Fitting a helical minibinder to a TetR/AcrR family regulator

How does a small protein cover a greasy, aromatic surface while also satisfying the charges and backbone groups scattered around it? That was the problem posed by a largely helical site on a TetR/AcrR family transcriptional regulator from Bacillales.

The target had this sequence: MNNEKSNNPISIRSRKWIIDALLKLMEEKPYDKISIKEISDRAGLVRKTFYRNFESKEDVLYEYITELMKEAEKAFEALDSLTPYSMSYAYFEFWHEHVDFLRLIHKNNLFIIILKHLEKYAPTVFVKFKAHVMKDFDDTFLKYYNEFHSAGIWHMLEKWIASGAQETPKQLAQIYSDISLNKPHLKI

The starting binder, with 65 residues and three helices, had this one: FLEFLDEIEEEVSSPDEKKMIRLFKRAYRSVVKESGGKKSEEEIEKIMLPVFSLLLFYFFFFFSQ

Here is the predicted structure of the unmutated complex.
Amino acid sequence: MNNEKSNNPISIRSRKWIIDALLKLMEEKPYDKISIKEISDRAGLVRKTFYRNFESKEDVLYEYITELMKEAEKAFEALDSLTPYSMSYAYFEFWHEHVDFLRLIHKNNLFIIILKHLEKYAPTVFVKFKAHVMKDFDDTFLKYYNEFHSAGIWHMLEKWIASGAQETPKQLAQIYSDISLNKPHLKI
Amino acid sequence: FLEFLDEIEEEVSSPDEKKMIRLFKRAYRSVVKESGGKKSEEEIEKIMLPVFSLLLFYFFFFFSQ
């Protein structure tokens, strides 16, 4: 999506304030009951300023997630080795540091909404990448494989939150990596 | 295989897409190194499936904006 954002300090500050306002309101009341007027008021802004920066409150949520994923990307780049395990570990370690946010989206039934948003968009690179890099794999298989694993790893986070956040990032990463490589865990 | 990824990297204009390709190449090298030369190309490709899915999942957030 080509959503060009203003880089001036006022606009950056307004977007930050709007994001913080939404997250704070989500701690106080159900997401569905939060109005754009409430978000604007909490941010100390008028509604016109909200619409200058975002089209909806969902767009505010998606921008916050995008900022989080920029930080997670840096974690990937910092890894010495990129394997199914190490990448899974970076994924779960990152989200372990953001458990309060995961609790908010779980409480508001937003895990599925976010997943569906992500599934809507396929990059041009993905189409070319699939056709040449994964050419030995059937296109329908790759489509379902990617959807299965994206939904799976995302849902593991929600299950982890819902059951008390007891497992460590290493435990979750080992489980996901081994599932992905068809290596079942046996009792040790 | 890596030469083909170099060609795709040159064709795309998006910095985020180039970065995804670079990370995928690094992952391929990591998986090959960890195998110690003991795995066939087909076995390496199977290990690269979850790498591909993880990278796509991460980079969908950027493309969705």

Every structure here was a model, and every effect on binding was computed from such models rather than measured. Each step made one replacement in the baseline, meaning the best design up to that point.

The first step was S53Y, in the binder's third helix, where serine lay against target Y145 and hydrogen-bonded to N146. The replacement was predicted to destabilize the complex. Tyrosine kept both partners and reached target M134 and H149, but binder L49 lost target F137 and binder F24 lost V133. Making room for the ring may have disturbed the surrounding fit.

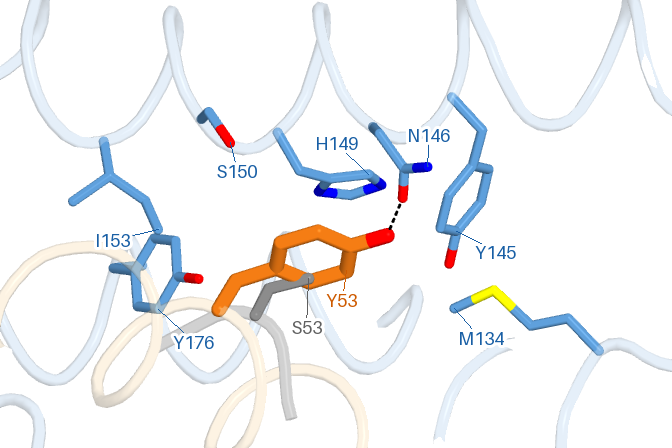
Binder S53Y near target M134, Y145, N146 and H149, with the old side chain gray, the new one orange and target residues blue. Throughout, dashed lines are the polar contacts of just the one model drawn; the description keeps to bonds found in a majority of the models.

Further along that helix came F61Y. The phenylalanine rested on target I65, M69 and L118, with a backbone hydrogen bond to T66. Predicted binding was essentially unchanged, so F61 stayed. Tyrosine hydrogen-bonded to target H117 but gave up I65, M69 and the bond to T66, apparently an even trade.

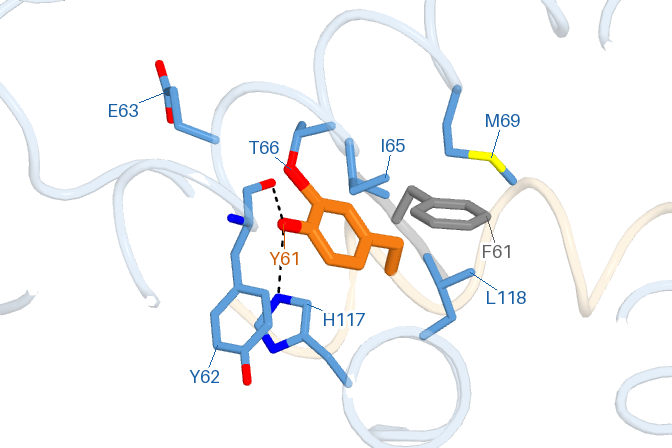
Binder F61Y among target I65, T66, M69, H117 and L118.

Q65G removed the binder's C-terminal side chain, at a residue that touched target Y62 and hydrogen-bonded to T66. By the score, the two designs were about level, and the baseline stood. Glycine made no lasting contact, which suggested that this end of the chain contributed little.

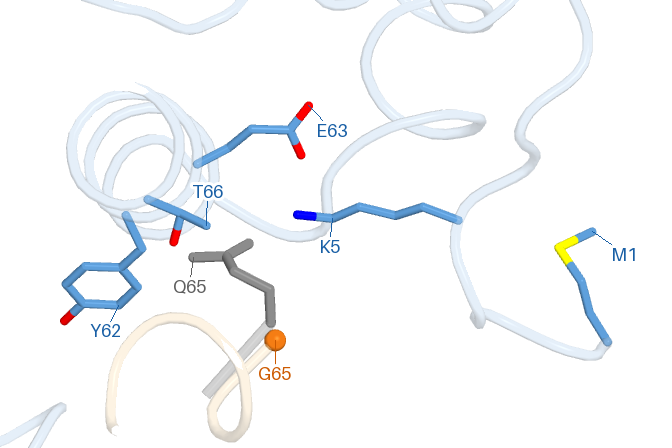
Binder Q65G beside target Y62, E63 and T66.

In the second helix, M20W replaced a methionine that leaned on target V125. The effect on predicted binding was negligible, and methionine was retained. Tryptophan found no consistent partner despite its size, so this position was probably peripheral.

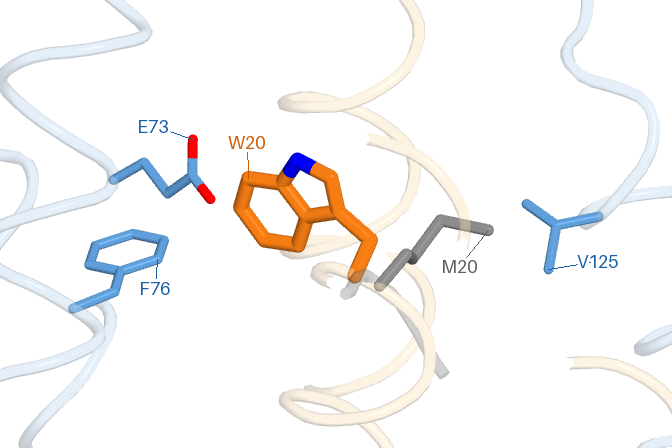
Binder M20W with target E73, F76 and V125.

I47L changed a third-helix isoleucine that sat against target P84 and L181. This variant was expected to be a weaker binder. Leucine only grazed those residues. The side chains are isomers, so the likely cause was shape: moving the branch one carbon outward loosened the fit.

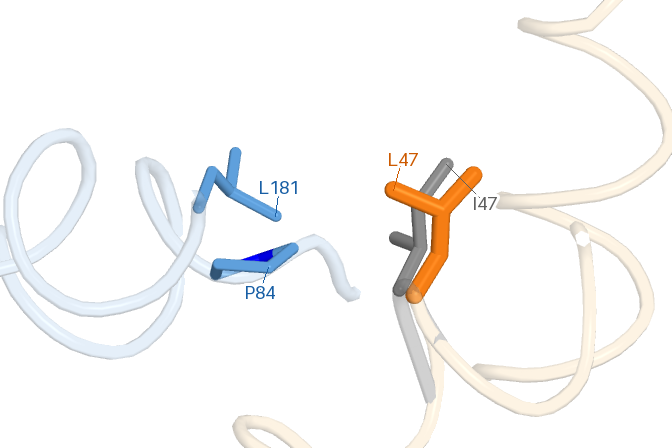
Binder I47L next to target P84 and L181.

The reverse exchange, L49I, was made nearby, where leucine met the rings of target F137 and Y145. Predicted binding was reduced. The variant could not be placed reliably on the target, so its contacts offered no explanation.

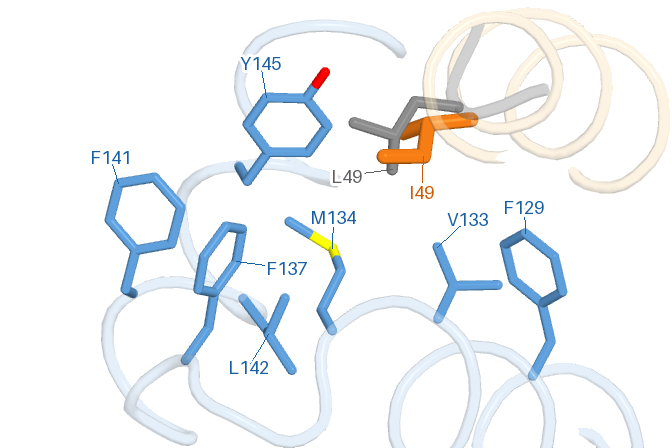
Binder L49I with target M134, F137, F141 and Y145.

Back in the second helix, S30N altered a serine that touched target S81 and L82 and hydrogen-bonded to the L82 backbone. The replacement was predicted to impair binding. Asparagine retained only S81, and a new bond from binder E17 to the target V125 backbone did not make up the difference. The short hydroxyl probably had a reach and direction that the longer amide could not match.

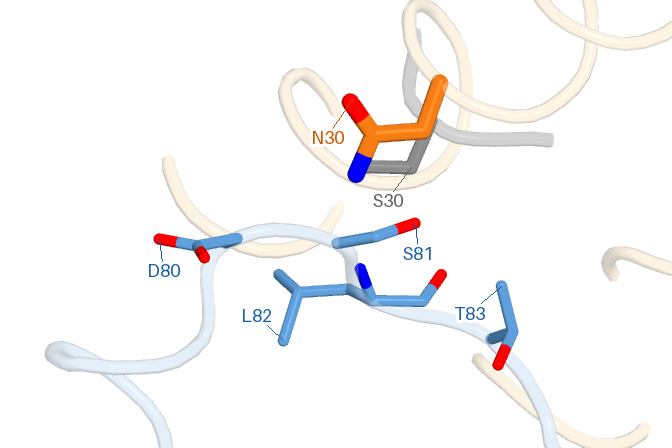
Binder S30N beside target D80, S81, L82 and T83.

S64R put a long, charged side chain at the end of the third helix, where serine touched target Y121. Predicted binding stayed about the same, leaving the starting design as the baseline. Arginine merely brushed target Y62 and H117, and binder Q65 lost its hydrogen bond to target T66, again at no evident cost.

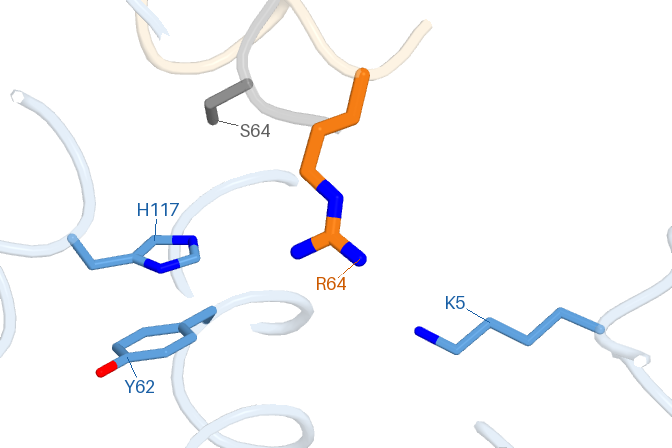
Binder S64R near target K5, Y62 and H117, with the old binder laid onto the new pose.

Next came Y58V, at a third-helix tyrosine surrounded by target M69, A72, F76 and Y91. It was predicted to stabilize the complex and became the new baseline. Valine kept all those partners except A72. Binder L54 meanwhile exchanged target Y176 for F76 and Y91, and binder L23 reached target E73, although binder M20 left V125. A compact nonpolar side chain may have let its neighbors settle more closely into this hydrophobic patch.

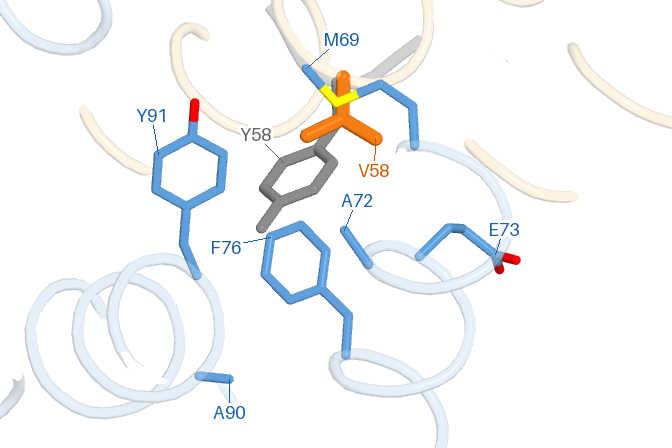
Binder Y58V among target M69, A72, F76 and Y91.

With V58 in place, S53Y was tried again, the serine's contact now being its hydrogen bond to target N146. The variant was inferior by the score. Tyrosine preserved that bond and met target M134, Y145 and H149, while binder L23 lost target E73 and binder L49 lost M134. Once more, local gains seemed to be paid for elsewhere.

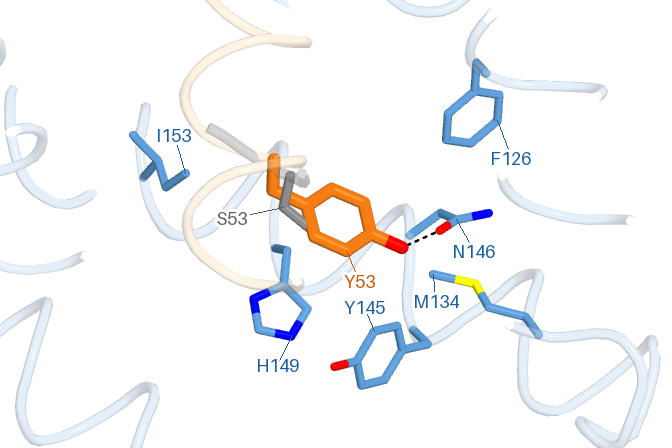
Binder S53Y with target F126, M134, Y145, N146 and H149.

K19Y replaced a second-helix lysine that, in this baseline, made only glancing contact with target E73 and E77. Predicted binding was sharply reduced. Tyrosine lay against both glutamates and hydrogen-bonded to E77, but binder L23 lost both, and binder P50 lost target P84. Lysine had formed salt bridges with this acidic pair in the starting model, and opposite charges attract even without close contact. Losing the charge and crowding out L23 could both have contributed.

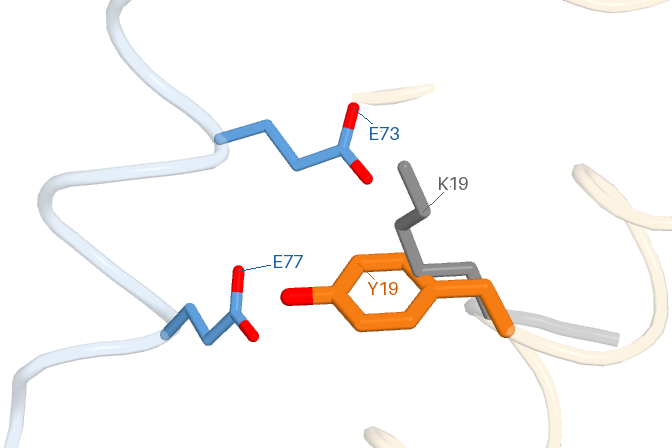
Binder K19Y facing target E73 and E77.

On the same helix, R26H changed an arginine that touched target L82 and hydrogen-bonded to the backbones of E77 and L79. The result was expected to be a weaker binder, and arginine stayed. Histidine kept L82 but bonded to the target D80 backbone instead. Among other shifts, binder L54 lost target F76 and binder V58 lost Y91. The shorter ring probably could not bridge backbone carbonyls as arginine's guanidinium group did.

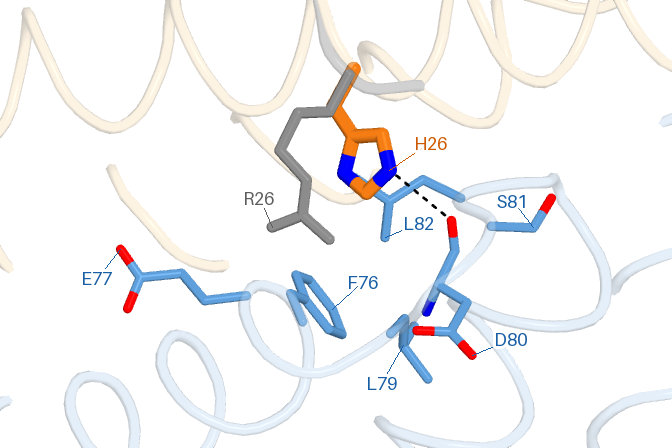
Binder R26H near target E77, L79, D80 and L82.

F60Q exchanged a third-helix phenylalanine, resting on target L118 and Y121, for an amide. Predicted binding was improved, and Q60 joined V58 in the baseline. Glutamine hydrogen-bonded to the backbones of target L118 and Y121 while touching L118 and P123. Satisfying main-chain groups, which a phenyl ring cannot readily do, apparently outweighed the loss of contact between binder I47 and target L181 and between binder P50 and target P84.

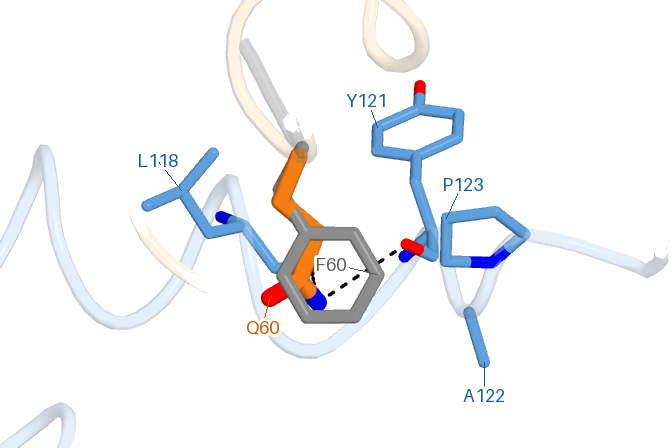
Binder F60Q beside target L118, Y121, A122 and P123.

In the first helix, I8L changed an isoleucine that now touched target H132. Predicted stability hardly moved, so isoleucine remained. Leucine met target V125 and K128 instead, and binder L56 lost target P123. This part of the surface seemed to offer comparable resting places for either isomer.

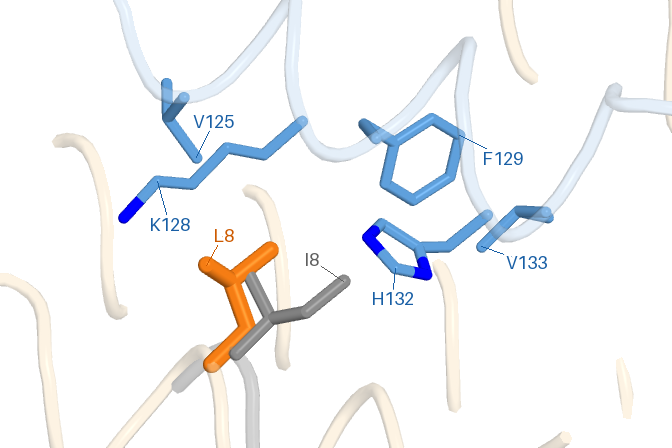
Binder I8L with target V125, K128, F129 and H132.

S53Y was then made in the baseline carrying V58 and Q60, where serine touched target Y145 and hydrogen-bonded to N146. It was again predicted to impair binding and was not kept. Tyrosine found the same partners as before, while binder L5 lost target F129 and V133 and binder L23 lost E73, despite new contacts from binder F1 and F4. The same outcome in three backgrounds suggested that the ring was too bulky to fit without shifting the binder.

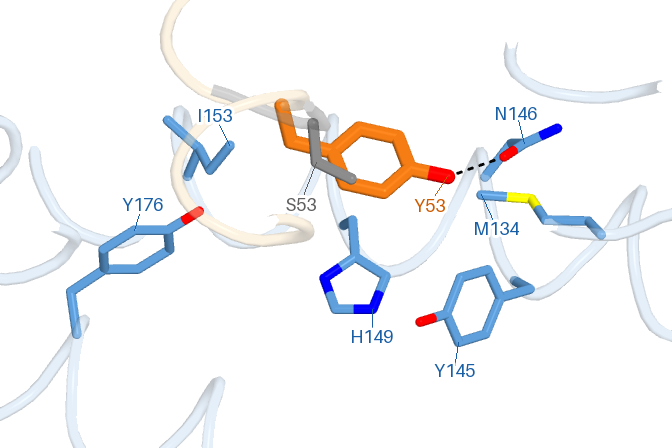
Binder S53Y among target M134, Y145, N146, H149 and Y176.

The best design overall therefore carried Y58V and F60Q. By the score it was far superior to the start, and its interface was modelled with confidence.

Its sequence was: FLEFLDEIEEEVSSPDEKKMIRLFKRAYRSVVKESGGKKSEEEIEKIMLPVFSLLLFVFQFFFSQ

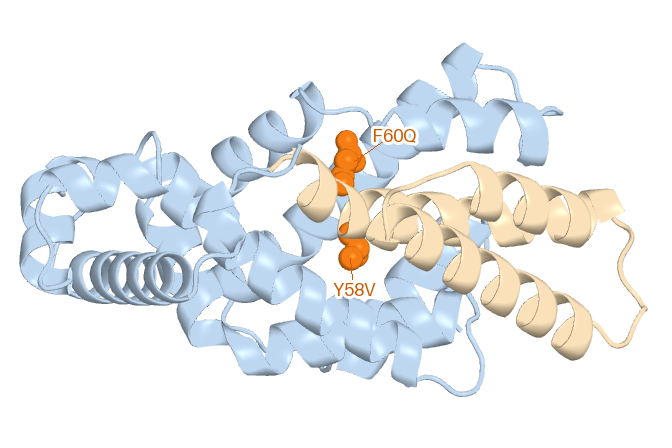
The final complex, with the target pale blue, the binder pale orange and the side chains changed by Y58V and F60Q as orange spheres.

What, then, did this target want? The predictions favored a hydrophobic third helix, with binder F52, L54, L55, L56, F57 and F61 covering the target's nonpolar surface, supported by L23 and F24 from the second helix. Apart from F61, these were never varied, so their importance was inferred from contacts alone. Within the third helix, the predictions preferred compact valine to tyrosine at 58, isoleucine at 47 and leucine at 49.

Around that core, they favored polar side chains of suitable reach: small S53 for target N146, Q60 for the backbone of target L118 and Y121, and R26 and S30 for the target backbone from E77 to L82. They also favored positively charged K19 opposite target E73 and E77. Binder positions 8, 20, 61, 64 and 65 each tolerated the one alternative tried. The predictions argued against swapping the isomers at 47 or 49, changing the reach of the hydrogen-bonding groups at 26 or 30, putting a bulky ring at 53 and, most strongly, trading the charge at 19 for tyrosine.